# Designing a Nanobody Against a Colossusvirus EFTs/EF1B Dimerisation Domain Protein

The target is the translation elongation factor EFTs/EF1B dimerisation domain-containing protein from Colossusvirus.

Target sequence: MSVGRISTYTHSDKITPNKGAAVVKVTCQTDFAAKTDEFIAFADKVAKFSFASLVVAGDISGWKQVIESFPDLEEERQALSKTLKETVTVEDIVILTL

Starting nanobody, numbered sequentially along the chain: QVQLQESGGGLVQAGGSLRLSCAASGNISRIINEGWYRQAPGKERELVASITSRGYTYYADSVKGRFTISRDNAKNTVYLQMNSLKPEDTAVYYCAAIVFSGDDLDSVDGEIYLYWGQGTQVTVSS

This is the structural model for those sequences.
């Protein structure tokens, strides 16, 4: 039913090695769009910056919280939707931390 | 490098109030998100409340209406006002901060760093 990508980001830095992760669901309408480099790169960026918004993780309400920290990311979603001529949607965000 | 120092914990009777403080120092200009987590004995650490650099706040359902997070930018300090405290709120409370080293989303070298304070004990007696 859903077409798109599940992207993940596993957080590791010198201070916090392997102590967190984000999993995100980004959807569109066609497998062709979902396999483009542009869609894949956007979905992977969503995972990274959803983790950076860490303390406000969640479902669709999580996306609203992410774009409060990173409003340019919503502009990128809209631009990608126009380029692909499809509706690109961030559906779910799950954040885990130790 | 960011250092976080919590204060304001202690012992309080149920129904009482405490105000936690988290003072940030070091390279604080790139903090994008700050929050309070808590961990009770034998339990997983859980998010309590957070605030973004733009001022958006989040609260766990268990504390909504009782706890308030706020920031004083002049002091680089985040506060957690805890009212109507319950024994279930007993835990070590940790301040956390997220730093992004890039200037914007297009910064390919930008990294995310997660910093934790040492924790402050809150004990709510019945």
């Amino acid at each position: 039913m859903s077409v798109g990508r599940i992207s993940t980001y596993t957080h590791s830095d010198k201070i916090t090695p392997n102590k967190g992760a984000a999993v995100v669901k980004v959807t569109c309408q066609t497998d062709f769009a979902a396999k483009t480099d542009e869609f894949i790169a956007f979905a992977d960026k969503v995972a990274k910056f959803s983790f950076a918004s860490l303390v406000v993780a969640g479902d669709i309400s999580g996306w609203k919280q992410v774009i409060e920290s990173f409003p340019d990311l919503e502009e990128e979603r809209q631009a990608l939707s126009k380029t692909l001529k499809e509706t690109v949607t961030v559906e779910d965000i799950v954040i885990l931390t130790l | 490098q960011v250092q976080l120092q919590e204060s304001g914990g202690g012992l309080v009777q149920a129904g009482g109030s405490l105000r936690l403080s988290c003072a940030a120092s070091g390279n604080i200009s790139r903090i994008i998100n700050e929050g309070w987590y808590r961990q009770a004995p034998g339990k997983e650490r859980e998010l309590v409340a957070s605030i973004t650099s733009r001022g958006y706040t989040y609260y766990a359902d268990s504390v909504k209406g009782r706890f308030t997070i706020s920031r004083d930018n002049a002091k680089n300090t985040v506060y957690l006002q805890m009212n109507s405290l319950k024994p279930e709120d007993t835990a070590v409370y940790y301040c956390a901060a997220i730093v992004f080293s890039g200037d914007d989303l297009d910064s390919v070298d930008g990294e995310i760093y997660l910093y934790w304070g040492q924790g402050t004990q809150v004990t709510v007696s019945s």

All structures and all gains or losses in binding below are computed predictions that no measurement has confirmed.

## 1. Positions 98 and 115

With asparagine in place of Ile98 and tryptophan in place of Tyr115, both in the nanobody's CDR3, the first mutant scores far below the starting design. Ile98 originally packs on target Ala52, and Tyr115 on target Ile15. The mutant has no reliable pose, so its contacts are unknown. A polar amide may suit a nonpolar contact poorly, but the larger ring could also be responsible.

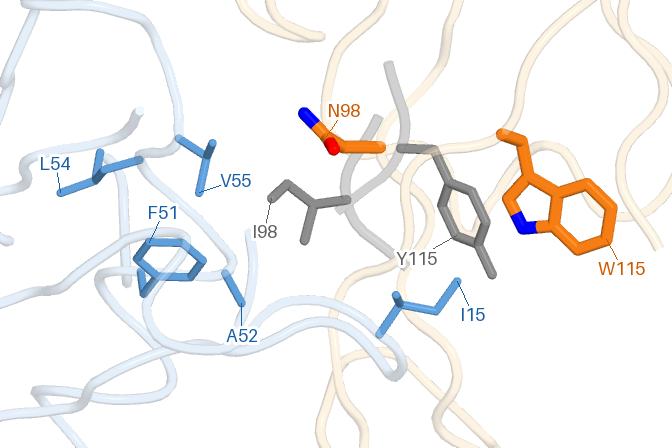
Asparagine in place of Ile98 and tryptophan in place of Tyr115 near target Ala52 and Ile15, with old side chains gray, new ones orange and target residues blue. The close-ups each come from a single predicted structure, whose polar contacts are dashed; the text counts only contacts that most of the models share.

## 2. Positions 113 and 115

Phenylalanine in place of Tyr113 and threonine in place of Tyr115 give a mutant that underperforms the starting design in silico. The two CDR3 tyrosines rest against target Asp13 and Ile15. One mutation removes a hydroxyl and the other a whole ring, but the resulting pose is too uncertain to show which matters.

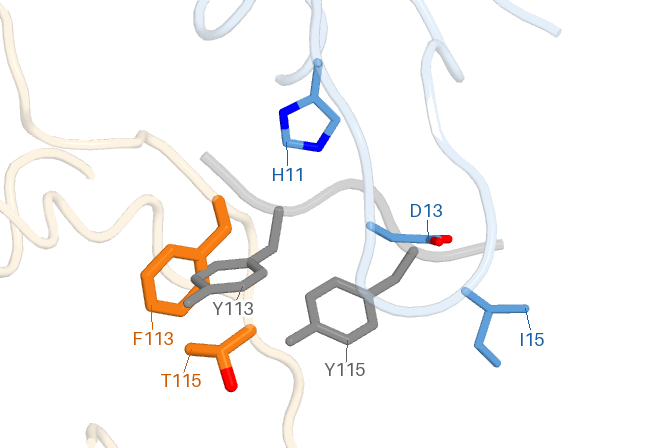
Phenylalanine in place of Tyr113 and threonine in place of Tyr115, with target His11, Asp13 and Ile15.

## 3. Positions 56, 58 and 98

This mutant has lysine in place of Tyr56 and phenylalanine in place of Tyr58 in CDR2, plus valine in place of Ile98. The predicted effect is strongly positive, and it becomes the current lead.

Where Tyr56 touches target Gln65 and Glu68, lysine keeps only Glu68, whose negative charge it complements. The ring at 58 moves from target Val56 to Gly58. Val98 retains target Ala52 and adds Val56, which nanobody Tyr37 now meets too. Charge matching and nonpolar fit may both help, though no mutation can be credited alone.

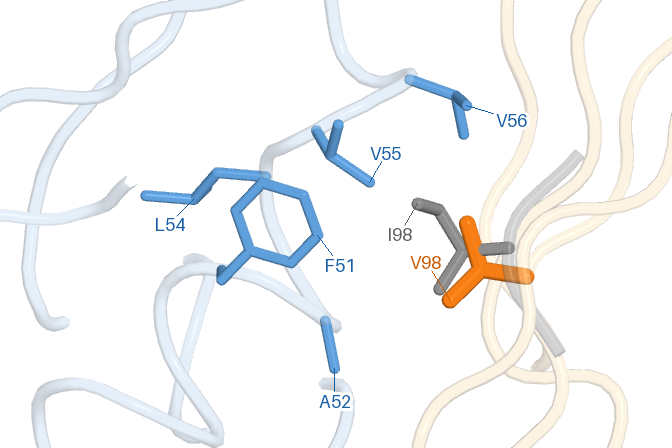
Valine in place of Ile98, with target Ala52, Val55 and Val56.

## 4. Positions 103 and 114

Carrying proline in place of Asp103 and isoleucine in place of Leu114, both in CDR3, the mutant scores far below the current lead. Position 103 has no lasting target contact either way. Position 114 trades a backbone hydrogen bond to target Asp13 for packing on Val55. The pose shifts: CDR3 gains backbone bonds to target Lys45 and Lys48, but nanobody Phe58 leaves target Gly58, and Leu105 leaves target Asp72 and Leu73. The losses apparently outweigh the gains.

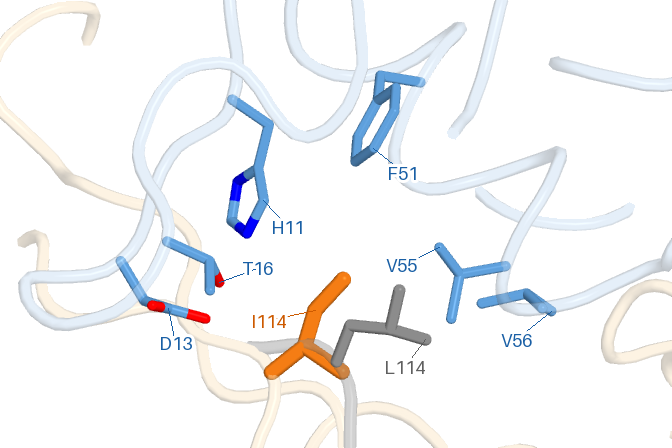
Isoleucine in place of Leu114, with target His11, Asp13 and Val55.

## 5. Positions 100 and 103

For tyrosine in place of Phe100 with proline in place of Asp103, the predicted effect is negative. Either ring at CDR3 position 100 packs on target Phe49, and position 103 stays clear. However, nanobody Leu105 loses target Phe49, Phe70 and Asp72, while nanobody Asp106 approaches the like-charged Asp72. Proline restricts the backbone and may rearrange this loop unfavorably.

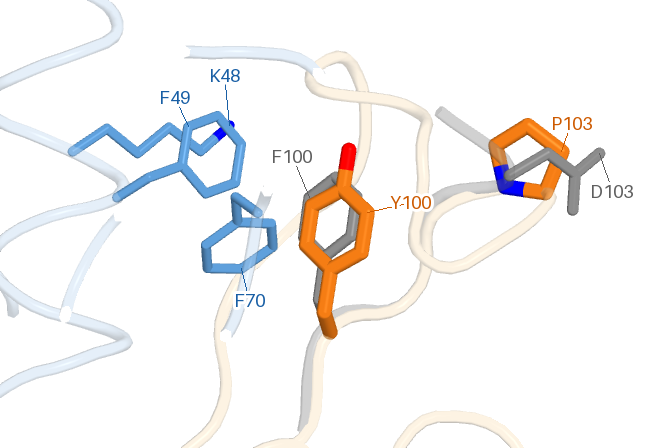
Tyrosine in place of Phe100 and proline in place of Asp103, with target Lys48, Phe49 and Phe70.

## 6. Positions 30, 100 and 102

Serine in place of Arg30, tyrosine in place of Phe100 and alanine in place of Gly102 together score far below the current lead. CDR1 gives up Arg30's faint touch on target Phe70, the ring at 100 stays on target Phe49, and position 102 remains out of contact. The pose shifts, costing nanobody Asn33 its hydrogen bond to the backbone of target Ser53, and pulling Lys56 and Phe58 off target Glu68 and Gly58. New CDR3 packing does not seem to compensate.

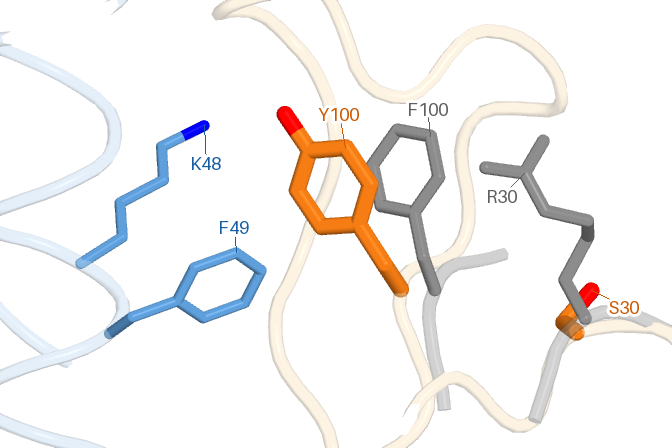
Tyrosine in place of Phe100 and serine in place of Arg30, with target Lys48 and Phe49 and the old binder overlaid on the new pose.

## 7. Positions 30 and 52

With isoleucine in place of Arg30 and arginine in place of Thr52, the mutant underperforms the current lead in silico by a wide margin. In CDR2, Thr52 only grazes target Gln65, Glu68 and Ser69, whereas arginine forms a salt bridge with Glu68. Yet position 30 loses its touch on target Phe70, and nanobody Leu105 lets go of target Phe49, Asp72 and Leu73. One new ion pair may not repay so much lost packing.

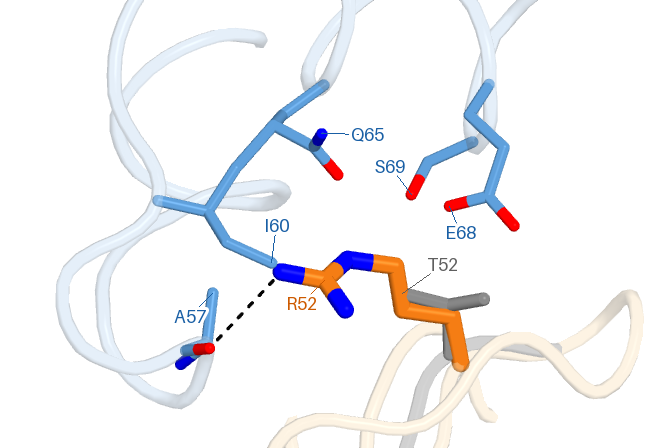
Arginine in place of Thr52, with target Gln65, Glu68 and Ser69.

## 8. Positions 33 and 114

Alanine in place of Asn33, in CDR1, and isoleucine in place of Leu114 yield a mutant that outperforms the current lead in silico and replaces it.

Ala33 stays on target Val56 but gives up the hydrogen bond to Ser53. Position 114 exchanges its backbone bond to target Asp13 for packing on His11, Thr16 and Val55. In a shifted pose, nanobody Ile32, Ser50 and Thr52 gain target Phe49, Val56 and Ser69 respectively, while Tyr37 leaves target Val56 and two contacts with target Gly58 disappear. Since Ile114 also appears in mutant 4, its value seems to depend on its partner mutation; the smaller Ala33 may permit a closer fit.

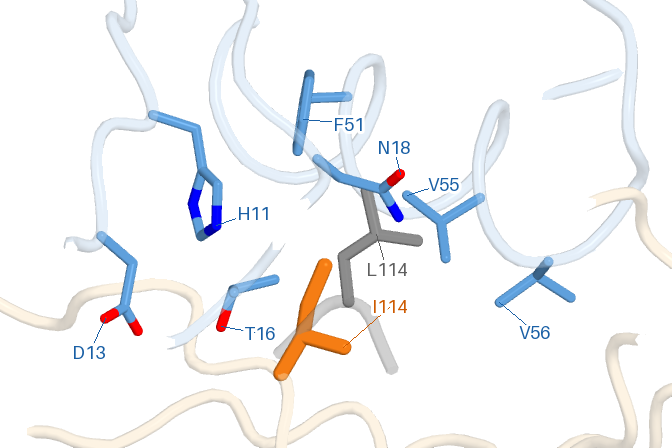
Isoleucine in place of Leu114, with target His11, Asp13, Thr16 and Val55.

## 9. Positions 56, 110 and 114

The mutations are asparagine in place of Lys56, glutamine in place of Gly110 and phenylalanine in place of Ile114, and their predicted effect is strongly negative. In the current lead, Lys56 forms a salt bridge with target Glu68; neutral asparagine bonds only to that residue's backbone. CDR3 position 110 keeps its backbone bond to target Lys48. Phe114 retains target Val55 but loses His11 and Thr16, and nanobody Trp116 also leaves Thr16. Both the missing charge and the ring's shape are plausible causes.

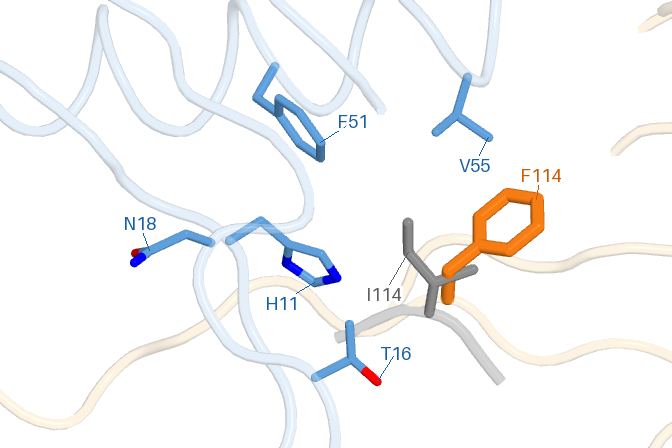
Phenylalanine in place of Ile114, with target His11, Thr16 and Val55.

## 10. Positions 56, 58 and 114

Putting tyrosine in place of both Lys56 and Phe58, and aspartate in place of Ile114, produces a mutant that scores far below the current lead. No dependable pose emerges. Tyrosine cannot reproduce the salt bridge with target Glu68, and it adds a hydroxyl to the ring that lies on target Val56, Ala57, Glu68 and Ser69. Aspartate introduces charge where isoleucine covers target Val55. Any of these could contribute.

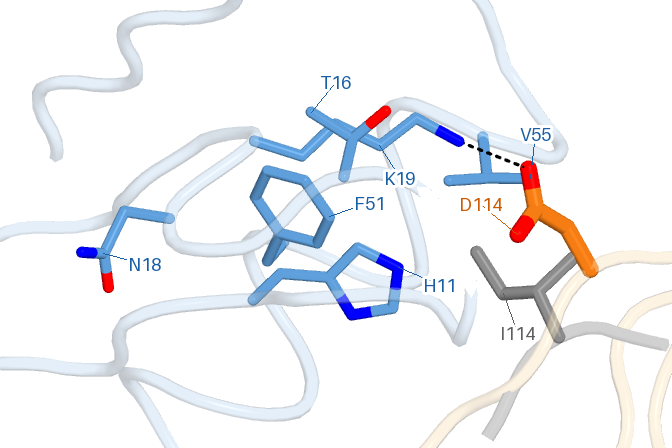
Aspartate in place of Ile114, with target His11, Thr16 and Val55.

## 11. Positions 54 and 58

A CDR2 with asparagine in place of both Arg54 and Phe58 underperforms the current lead in silico. Position 54 keeps target Pro71 but loses its salt bridge with Asp72. Of the broad target patch under Phe58, asparagine reaches only Ala57. Nanobody Ile112 and Trp116 also lose target Ala52 and Thr16. The small amides probably supply too little charge and surface.

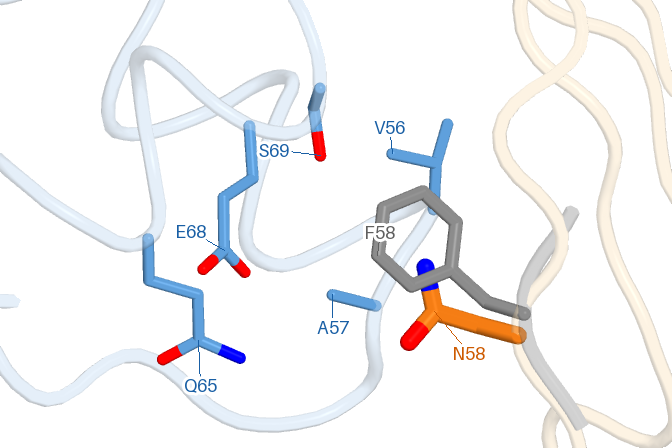
Asparagine in place of Phe58, with target Val56, Ala57, Glu68 and Ser69.

## 12. Positions 100 and 102

With tyrosine in place of Phe100 and alanine in place of Gly102, the mutant scores above the current lead and takes over. Tyr100 keeps target Phe49 and adds Lys45, a mixed surface that may suit a ring with a polar tip. Ala102 makes no stable contact but might stiffen the loop. Mutant 6 contains the same pair, so the difference may lie in its Ser30 or in the Ala33 and Ile114 acquired since.

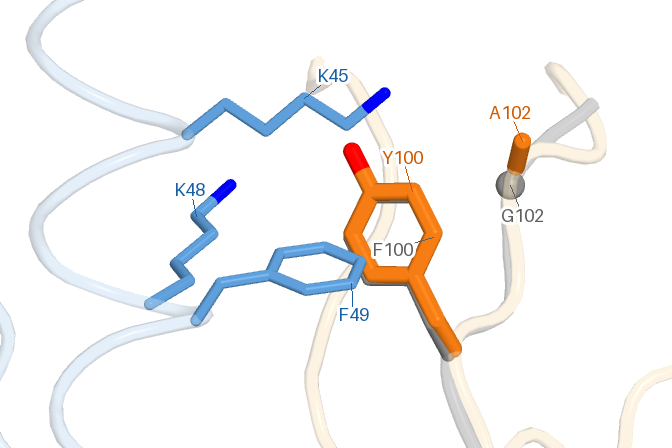
Tyrosine in place of Phe100 and alanine in place of Gly102, with target Lys45, Lys48 and Phe49.

## 13. Positions 29 and 105

The predicted effect of arginine in place of Ser29 and phenylalanine in place of Leu105 is negative. CDR1 position 29 stays off the target. Leu105 no longer has a steady contact in the current lead, and phenylalanine merely brushes target Lys45. These contacts do not explain the decline.

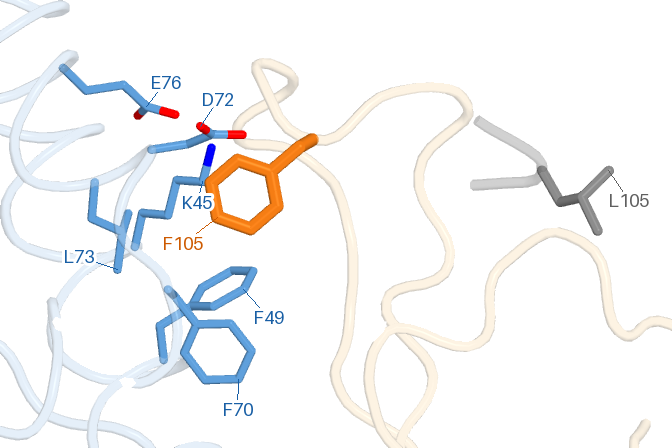
Phenylalanine in place of Leu105, with target Lys45, Phe49 and Phe70 and the old binder overlaid on the new pose.

## 14. Positions 28 and 103

Threonine in place of Ile28, in CDR1, with proline in place of Asp103 scores about level with the current lead, which stays. Neither position engages the target before or after. Pro103 may be tolerated here because nearby Leu105 has no contacts left to lose, unlike in mutants 4 and 5.

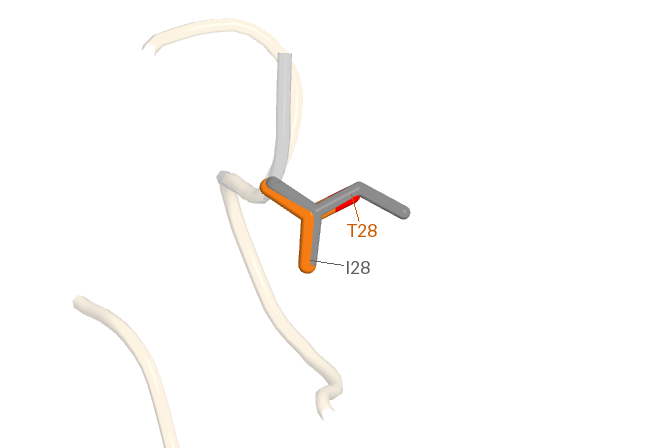
Threonine in place of Ile28, with no target residue near enough to draw.

## 15. Positions 30 and 103

For serine in place of Arg30 and proline in place of Asp103, the predicted effect is roughly neutral, and neither is kept. Arg30 no longer touches the target in the current lead, and neither replacement reaches it, which probably explains the tolerance.

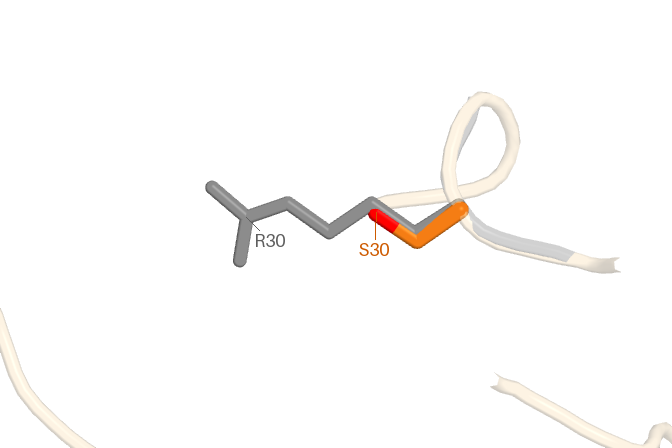
Serine in place of Arg30, with no target residue within drawing range.

## 16. Positions 58 and 98

Histidine in place of Phe58 and aspartate in place of Val98 make a mutant that scores far below the current lead. Histidine only skims target Ala57 and Gly58, abandoning most of phenylalanine's patch. Where Val98 lightly touches target Ala52, Val55 and Val56, aspartate presses a charge against the two valines, probably at the cost of shedding water. The pose shifts, and nanobody Ile32, Leu47 and Ser50 lose their packing on target Phe49, packing on Ala57 and hydrogen bond to Val56, respectively.

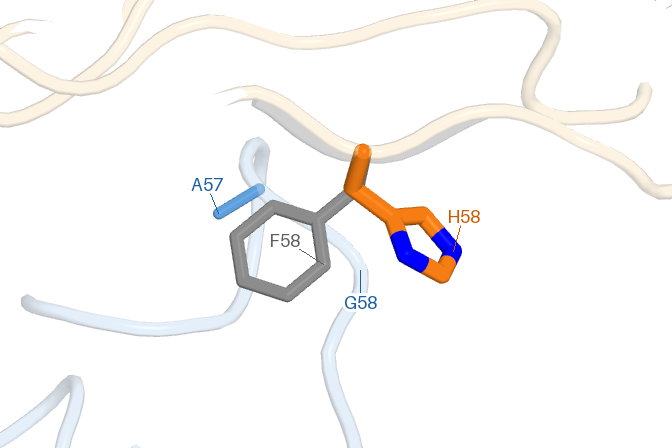
Histidine in place of Phe58, with target Ala57 and Gly58 and the old binder overlaid on the new pose.

## 17. Positions 30 and 34

With serine in place of Arg30 and methionine in place of Glu34, the mutant roughly matches the current lead in silico and is not adopted. Neither CDR1 position holds a target contact before or after, so the two lost charges seem to matter little.

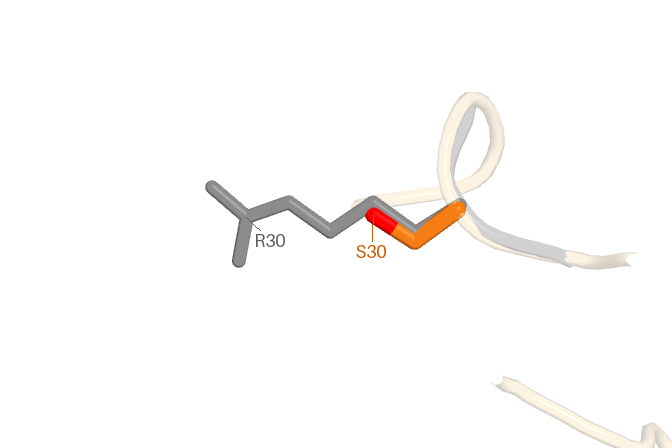
Serine in place of Arg30, with no target residue close enough to show.

## 18. Positions 28 and 113

Threonine in place of Ile28 and isoleucine in place of Tyr113 have little predicted effect, leaving the current lead in place. Both positions lack steady target contacts. At target Lys48, a new backbone hydrogen bond from nanobody Val108 may offset the lost salt bridge from nanobody Glu111.

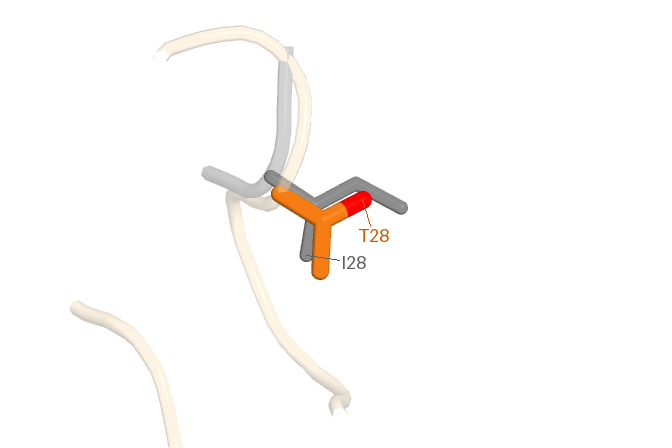
Threonine in place of Ile28, with no target residue nearby to draw.

## What the predictions favor

The best design is mutant 12, which carries the mutations of mutants 3 and 8 along with its own. It scores far above the starting design, and its interface is predicted with confidence.

Final sequence: QVQLQESGGGLVQAGGSLRLSCAASGNISRIIAEGWYRQAPGKERELVASITSRGKTFYADSVKGRFTISRDNAKNTVYLQMNSLKPEDTAVYYCAAVVYSADDLDSVDGEIYIYWGQGTQVTVSS

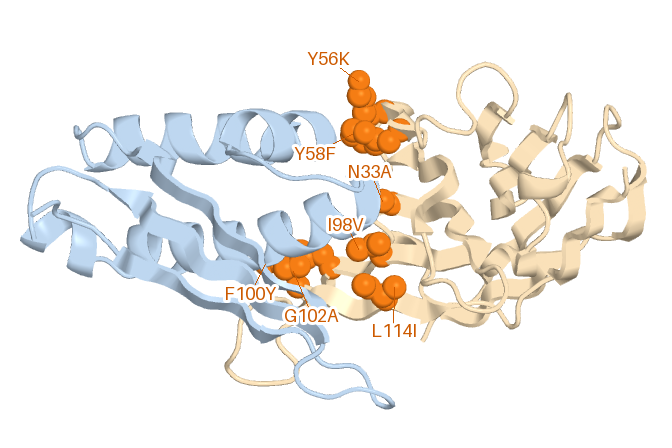
The final complex, with the target pale blue, the nanobody pale orange and side chains that differ from the start as orange spheres.

The predictions favor compact nonpolar side chains around target Val55 and Val56: nanobody Ala33, Val98 and Ile114, the last also reaching target His11. Nanobody Phe58 covers target Val56, Ala57, Glu68 and Ser69, while Tyr37 and Ser50 hydrogen-bond to the backbone of the two target valines. A second nonpolar patch, target Phe49 and Phe70, takes nanobody Ile32, with Tyr100 spanning target Phe49 and Lys45.

Complementary charges accompany this packing: nanobody Lys56 pairs with target Glu68, and Arg54 with target Asp72. Nanobody Gly110, Glu111 and Ile112 hold target Lys48, although its salt bridge appears replaceable.

Because the mutations come in groups, the cautions are inferences. The models discourage polar or charged residues at nanobody positions 58 and 98, aspartate or a bulky ring at 114, and loss of positive charge at 54 or 56. Positions 28, 30, 34, 103 and 113 appear tolerant in the final pose, but the same mutation can fare differently once the pose changes.